The site on adenylyl-sulfate kinase poses a problem of mixed chemistry. Its helices present a small hydrophobic patch beside interspersed acidic and basic side chains, so a binder must cover nonpolar surface while accommodating charges of both signs. The binder here is a nanobody, numbered sequentially along its chain.

Target sequence: MGVPLRKLALYGLAGSGKSTVAASLKAELEERGHTVQVIKLAEPLYRIQSHIYATAGKQIGAWEHDNDVLRTVATWLRRINPDYLADDFLARVTQASTGVVINDDLRDATTDYPRLAADGFAFVHITCTDEMRAQRLHARGDHTIVPDSNATWGYDKICADYSVDTTTLAPRDLHDQVDTLLTKWLAKPLD

Starting nanobody: EVQLVESGGGLVQPGGSLTLSCAASGSILGLLRAAWYRQAPGKKRELVAEIIIFDITEYMDSVKGRFTISRDNAKNSVYLQMNSLRAEDTAVYYCAALVPRPGRPSALHWGQGTLVTVSS

Computed backbone of the complex, before any changes:
């Protein structure tokens, strides 16, 4: 019998503010007395990225993105073993020592979403206007010019339990949405 | 069907060394992720070391430089070399591994544990 664990997964288009919302959720949960761990599906990919850089005589930050490396490795790994990332992720969730786990990098609506849903995750859709997403991606130096929509990623197939709109990131607006979400989510019985 | 069996625990003096072994039984295609955990009396189980794809390793801070995790896929085995042992390393050590299952999602398996006592 494991310790009761609450599990939340955030999904949304690039530039929608998933990491910002995850940080806000974690901070508010901790203020309410919960222990929280953010666990990424992509953790093995970041470790592989670091290994590749080190082998080539270079370093990269633990959570820094070389999108070409990450996408290429993910593509090959999923082709070879489509269940690997989800299997690895859920094993790490099982080993978590906190009362709450937040995933902030769900991208695969076909393979990973059903696995997380079956494991009792609640889902939060992170949204914002295309204009704001474009501005945020540009400010980060990410100039990827690829069609990018909820339909392209299959996100229309994900049944969101909650939604957070990050079009405006005024601290009060984000806090109020997070507070409302957590009040509703924490009121549900564990089961 | 698949069982993980730890061995190599025992009594050792401070500063000494031990090698823990974890062998997977049954017909399997290797281990996808393996780790050593430990649990001292009255304490929560904690991750000591892990090895993932491409033999990439990670260690808890207090054991870095003293412990080394490795594996031998031909023997479906995982090892923990423990050097410069300290009294605070006294614990039951557990092997955990993500085991492939044909036609099913892979599943995490645990061994029964092996006791390491560091005492003069």
């Amino acid at each position: 019998m494991g310790v009761p664990l609450r599990k939340l997964a955030l999904y949304g288009l690039a530039g929608s503010g998933k990491s910002t919302v995850a940080a806000s959720l974690k901070a508010e949960l901790e203020e309410r007395g919960h222990t929280v761990q953010v666990i990424k599906l992509a953790e093995p990919l970041y470790r592989i990225q670091s290994h590749i850089y080190a082998t080539a005589g270079k370093q990269i930050g633990a959570w820094e993105h070389d999108n070409d490396v990450l996408r290429t490795v993910a593509t090959w790994l999923r082709r070879i073993n489509p269940d690997y990332l989800a299997d690895d992720f859920l094993a790490r969730v099982t080993q978590a020592s906190t009362g709450v786990v937040i995933n902030d990098d769900l991208r695969d609506a076909t393979t990973d979403y059903p696995r997380l849903a079956a494991d009792g995750f609640a889902f939060v859709h992170i949204t914002c206007t295309d204009e704001m997403r474009a501005q945020r991606l540009h400010a980060r130096g990410d100039h990827t010019i690829v069609p990018d929509s909820n339909a392209t990623w299959g996100y229309d197939k994900i049944c969101a339990d909650y939604s957070v709109d990050t079009t405006t990131l005024a601290p009060r607006d984000l806090h109020d949405q997070v507070d409302t979400l957590l009040t509703k989510w924490l009121a549900k019985p564990l089961d | 069907e698949v069982q993980l069996v730890e061995s190599g625990g025992g009594l050792v003096q401070p500063g000494g060394s031990l090698t823990l072994s974890c062998a997977a039984s049954g017909s399997i295609l290797g281990l996808l992720r393996a780790a050593w955990y430990r649990q001292a009396p009255g304490k929560k189980r904690e991750l000591v070391a892990e090895i993932i794809i491409f033999d990439i390793t990670e260690y808890m801070d207090s054991v870095k430089g003293r412990f080394t995790i490795s594996r031998d896929n031909a023997k479906n085995s995982v090892y923990l070399q423990m050097n410069s042992l300290r009294a605070e390393d006294t614990a039951v050590y557990y092997c955990a591994a993500l085991v492939p299952r044909p036609g099913r999602p892979s599943a995490l398996h645990w061994g029964q544990g092996t006791l390491v006592t560091v005492s003069s």

Every structure and outcome below is a computational prediction, and none has been confirmed by experiment.

At the start, the nanobody's CDR2 loop lies against target Pro44, Arg47, Ile48, His51 and Tyr84. CDR1 meets target Tyr84, Asp88 and Arg92, while CDR3 reaches Asp87 and Gln95. Each round makes substitutions in the running best, initially this starting design, and is judged against it.

## Round 1: S106N

Ser106 in the binder's CDR3 rests against target Asp87, hydrogen bonding to it through side chain and backbone. With S106N, the design is expected to be a weaker binder, so serine stays. The variant has no reliable pose, but the larger amide may not fit the spacing that suits a hydroxyl.

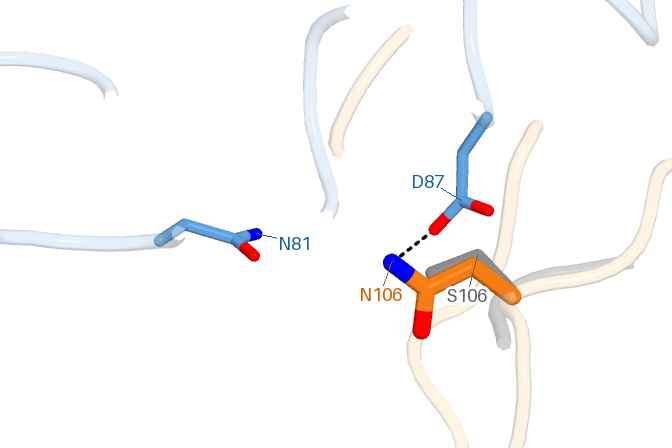
S106N near target Asn81 and Asp87, with the old side chain gray, the new one orange and target residues blue. Throughout, dashed lines are the polar contacts of just the one model drawn; the discussion ignores those that don't recur across predictions.

## Round 2: P100L

P100L replaces a CDR3 proline that has no steady contact with the target. By the model, binding is about as likely as before, and the substitution is not kept. Leucine also finds no lasting partner, so its added hydrophobic surface probably goes unused, although binder Leu108 gains contact with target Thr94.

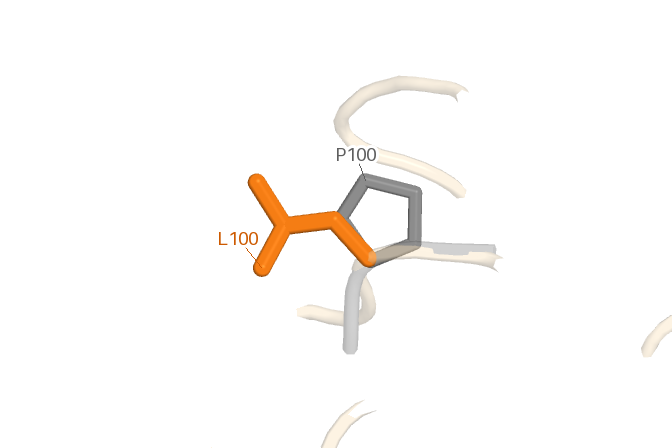
P100L, with no target residue close enough to draw.

## Round 3: I52W and L108N

Binder Ile52 packs against target Pro44 and Arg47, and binder Leu108 against target Gln95. Together, I52W and L108N make binding less likely by the model, and both are dropped. No dependable pose emerges. The indole may crowd its neighbours, or asparagine may give up useful packing, but the effects cannot be separated.

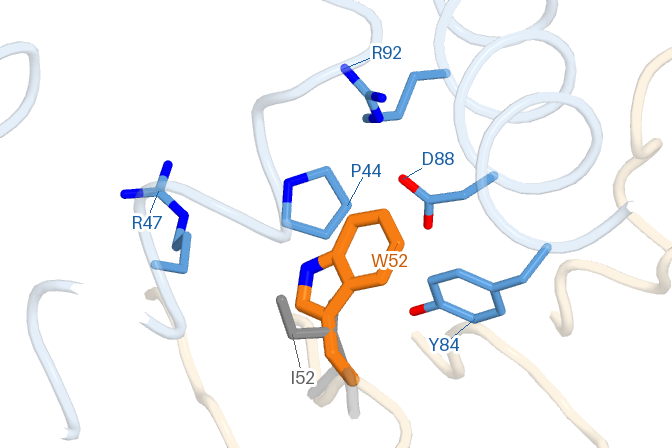
I52W laid onto the earlier pose, among target Pro44, Arg47, Tyr84, Asp88 and Arg92.

## Round 4: I53P and L98S

These substitutions replace binder Ile53, which touches target Ile48 and Tyr84, and binder Leu98, which touches target Asp87. A weaker binder is expected, and the starting design remains the running best. The variant cannot be placed with confidence. Both changes remove hydrophobic bulk, so either could loosen the fit.

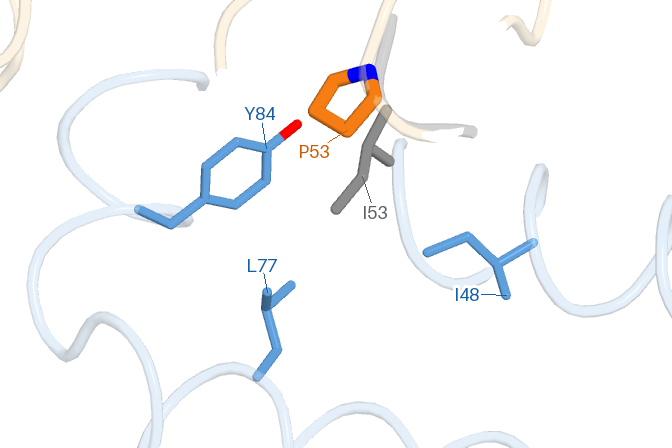
I53P laid onto the earlier pose, beside target Ile48, Leu77 and Tyr84.

## Round 5: P100S

P100S puts a small polar residue in place of binder Pro100, which lacks a steady target partner. This design is expected to be a stronger binder and becomes the running best.

Ser100 makes no steady contact either, but binder Arg33 gains a salt bridge to target Glu43. The effect is presumably indirect. Since leucine made little difference here, removing proline seems insufficient, and serine's size or polarity may help the loop settle.

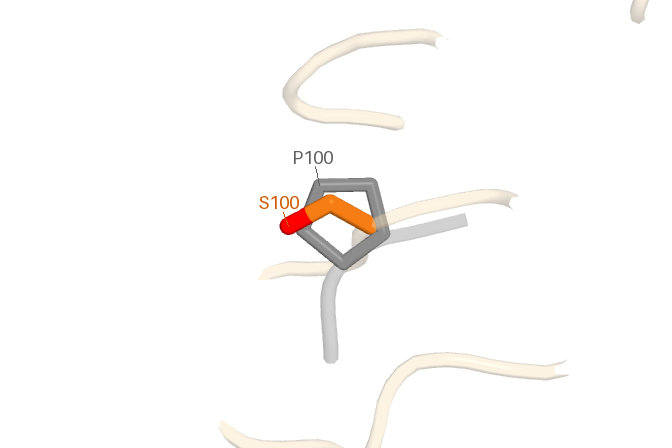
P100S, with no target residue near enough to show.

## Round 6: E58Q

Glu58 in the binder's CDR2 only grazes target Arg47, and E58Q removes its charge while preserving its size. Predicted binding strength is essentially unchanged, so glutamate stays. Glutamine brushes the same arginine, suggesting that charge counts for little at so marginal a contact.

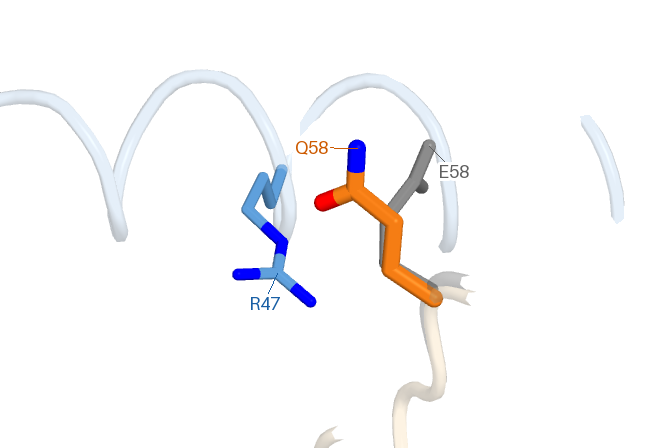
E58Q beside target Arg47.

## Round 7: I53P

I53P now comes alone, replacing the binder isoleucine that lies against target Ile48 and Tyr84. The variant is far less likely to bind, by the model, and is set aside. With no trustworthy pose, the reason is an inference: proline reaches less far into the hydrophobic patch and may also distort the CDR2 backbone.

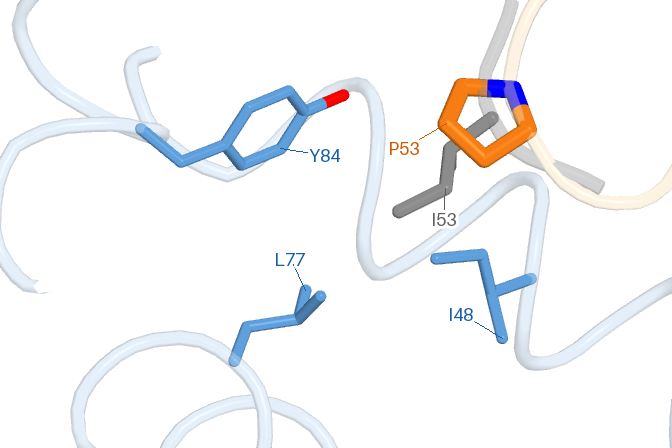
I53P near target Ile48, Leu77 and Tyr84.

## Round 8: I53F

I53F offers target Ile48 and Tyr84 an aromatic ring in place of the same isoleucine. The result is expected to be a much weaker binder, and Ile53 is retained. Again the pose is uncertain. Taken with proline, this suggests that the patch needs a particular size and shape as well as hydrophobicity.

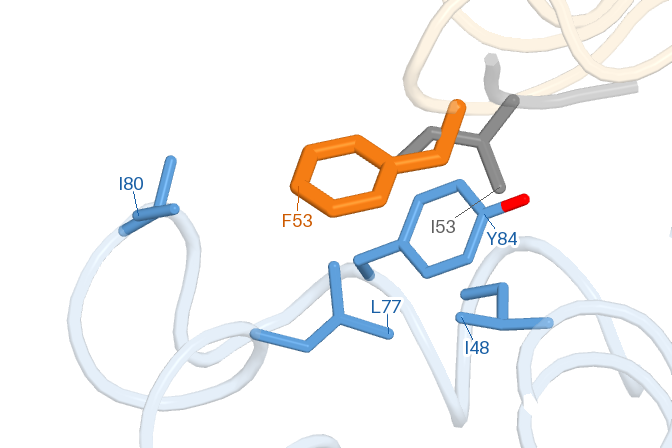
I53F among target Ile48, Leu77, Ile80 and Tyr84.

## Round 9: R33D and I52K

Binder Arg33 forms salt bridges with target Glu43 and Asp88, lies near Arg47 and leans on Arg92. Binder Ile52 packs against target Arg47. With R33D and I52K, the model makes binding far less likely, and neither is kept. No clear pose is available. Aspartate could be repelled by the target's acids, or lysine by its Arg47, and the pair does not show which matters.

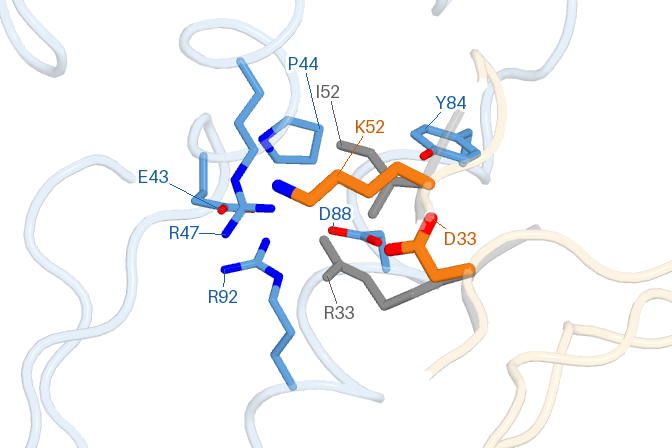
R33D and I52K laid onto the earlier pose, with target Glu43, Pro44, Arg47, Tyr84, Asp88 and Arg92.

## Round 10: R33L

R33L swaps the binder arginine that bridges target Glu43 and Asp88 for a nonpolar side chain. A much weaker binder is expected, so arginine stays. The variant has no convincing placement. Leucine would plausibly shield a cluster of target charges from water while offering them no polar partner.

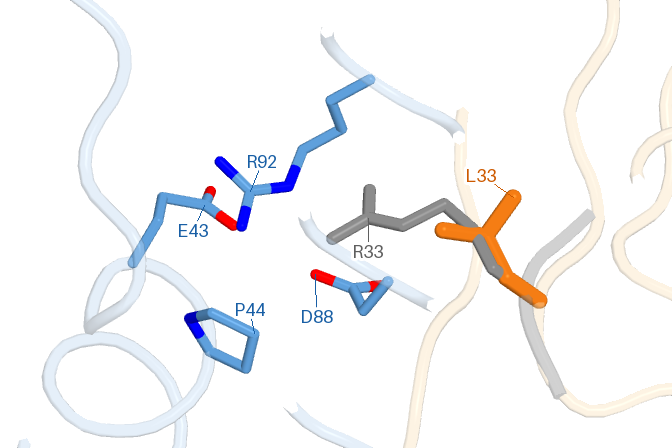
R33L laid onto the earlier pose, near target Glu43, Pro44, Asp88 and Arg92.

## Round 11: L108R

In the running best, Leu108 sits against target Ala91, Thr94 and Gln95. L108R leaves the design far less likely to bind, by the model, and is discarded. Its pose is unresolved, but this uncharged stretch of helix probably offers little to repay the cost of burying arginine's charge.

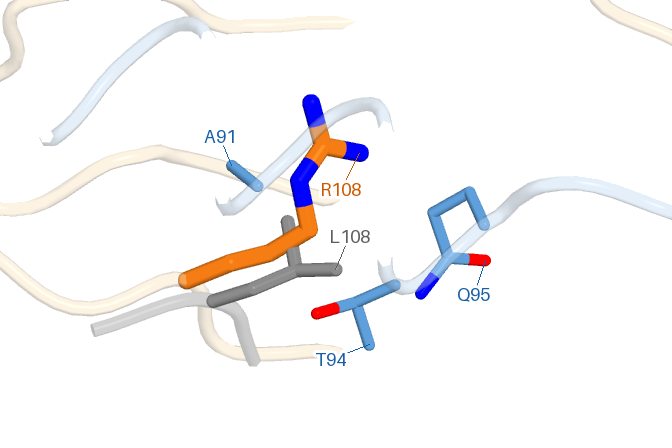
L108R beside target Ala91, Thr94 and Gln95.

## Round 12: E50D and R101Q

Binder Glu50 forms a salt bridge with target Arg47 but also lies near the like charge of target Glu43. Binder Arg101 has no steady target contact. With E50D and R101Q, the design is expected to be a much stronger binder, and both substitutions join P100S in the running best.

The shorter Asp50 keeps the salt bridge and no longer sits close to Glu43. Target Arg47 also gains a backbone hydrogen bond with binder Ile56 and a salt bridge with binder Glu58, though Glu58 now approaches target Glu43 itself. Shortening the acid may let CDR2 settle around Arg47. R101Q could contribute indirectly, however, and neither substitution is tested alone.

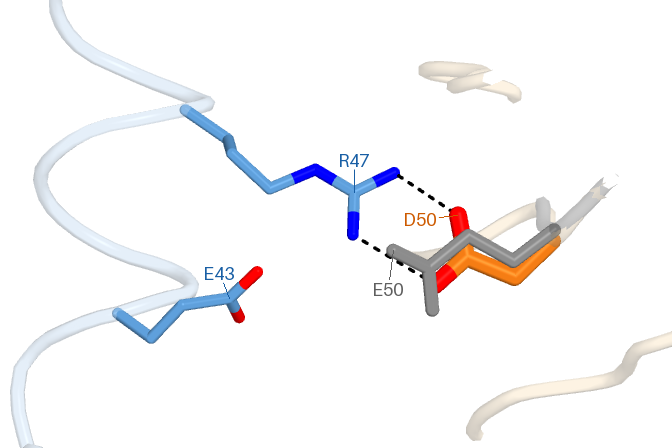
E50D with target Glu43 and Arg47.

## Round 13: D50Q and L98K

Binder Asp50 pairs with target Arg47, while binder Leu98 now covers target Asp87, Asp88 and Ala91. By the model, D50Q with L98K makes binding much less likely, and the running best stands. There is no reliable pose to inspect. Losing the salt bridge, losing leucine's packing, or both could be responsible, even with acids nearby for lysine.

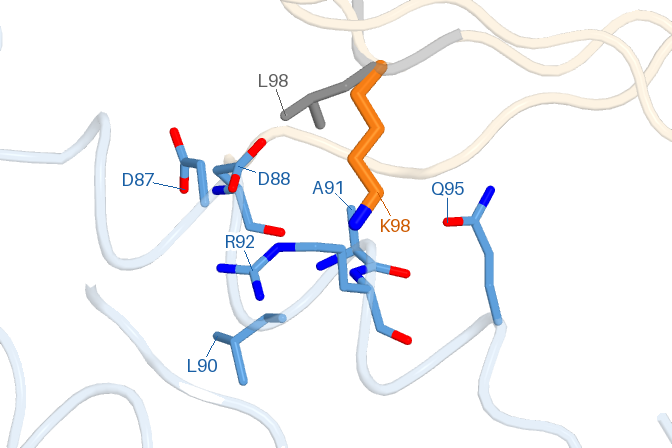
L98K laid onto the earlier pose, among target Asp87, Asp88, Leu90, Ala91, Arg92 and Gln95.

## Round 14: R33E

R33E reverses the charge of the binder residue that pairs with target Glu43 and Asp88, close to target Arg47 and Arg92. The variant is expected to bind about as strongly as the running best and is not adopted.

Glu33 hydrogen bonds to target Tyr84 and packs against it and Asp88, despite the latter's like charge. Binder Ile53 gains a backbone hydrogen bond to Tyr84, while binder Leu32 loses touch with that tyrosine. At target Gln95, binder Trp110 makes contact as binder Tyr37 lets go. Given leucine's result, position 33 seems to need a long polar side chain more than a particular charge.

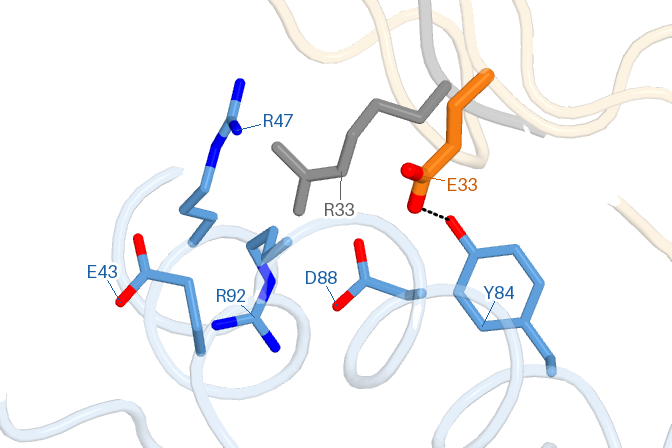
R33E among target Glu43, Arg47, Tyr84, Asp88 and Arg92.

## Round 15: R33K and E58D

Both substitutions preserve charge. Binder Arg33 bridges target Glu43 and Asp88, and binder Glu58 pairs with target Arg47 near Glu43. The modelled likelihood of binding hardly moves, so neither is carried forward.

Lys33 keeps the salt bridge to Asp88 but not to Glu43, and Asp58 scarcely reaches Arg47. Binder Ile56 loses its hold on target Arg47, and binder Tyr37 its packing against target Gln95. The contacts do not explain the even outcome, though reduced repulsion may offset the losses.

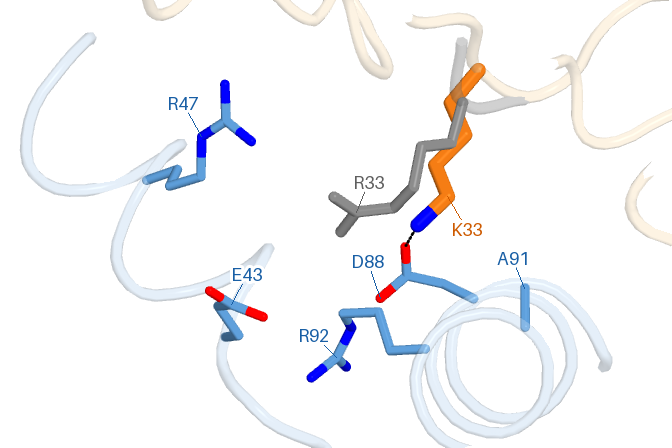
R33K near target Glu43, Arg47, Asp88, Ala91 and Arg92.

## Round 16: L108M

L108M exchanges the binder leucine on target Ala91, Thr94 and Gln95 for a more flexible hydrophobic residue. It is expected to be neither a stronger nor a weaker binder, and leucine stays. Met108 still touches Ala91 and Gln95, and binder Trp110 replaces Tyr37 against Gln95. Unlike arginine, methionine probably preserves the nonpolar cover that suits this surface.

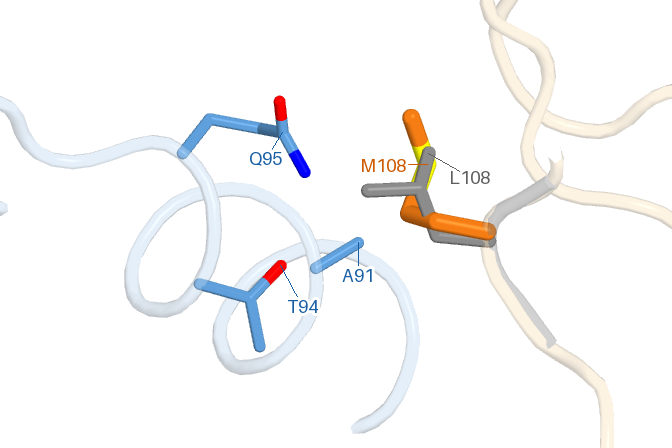
L108M against target Ala91, Thr94 and Gln95.

## What this target wants

The overall best is the round 12 design, carrying E50D, P100S and R101Q. It is expected to be a much stronger binder than the start, with moderate confidence in its predicted interface.

Final nanobody: EVQLVESGGGLVQPGGSLTLSCAASGSILGLLRAAWYRQAPGKKRELVADIIIFDITEYMDSVKGRFTISRDNAKNSVYLQMNSLRAEDTAVYYCAALVSQPGRPSALHWGQGTLVTVSS

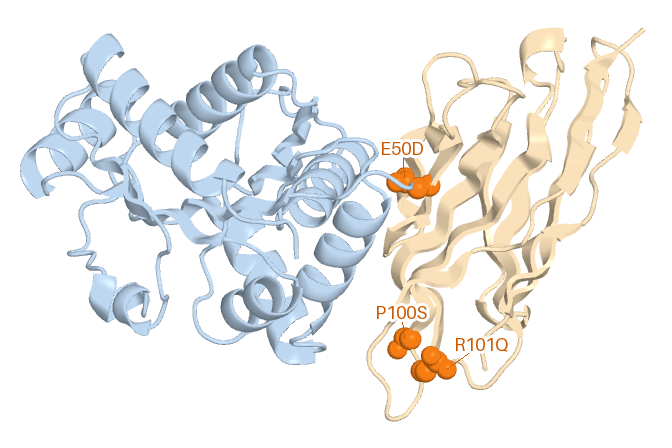
The final complex, with the target pale blue, the binder pale orange and side chains that differ from the start as orange spheres.

The predictions favor a hydrophobic CDR2 face, with Ile52, Ile53, Phe54 and Ile56 covering the target helix from Pro44 to His51. Beside it, they favor an acid paired with target Arg47 and clear of Glu43, as Asp50 is in the design that also carries Gln101. Binder position 33 suits a long polar side chain of either charge.

In CDR3, the predictions favor small Ser106 hydrogen bonding to target Asp87, leucine or methionine at 108, and serine at 100, away from direct contact. Leu98 adds packing, though it is never varied alone. They argue against proline or phenylalanine at binder position 53, leucine at 33, asparagine at 106 and arginine at 108.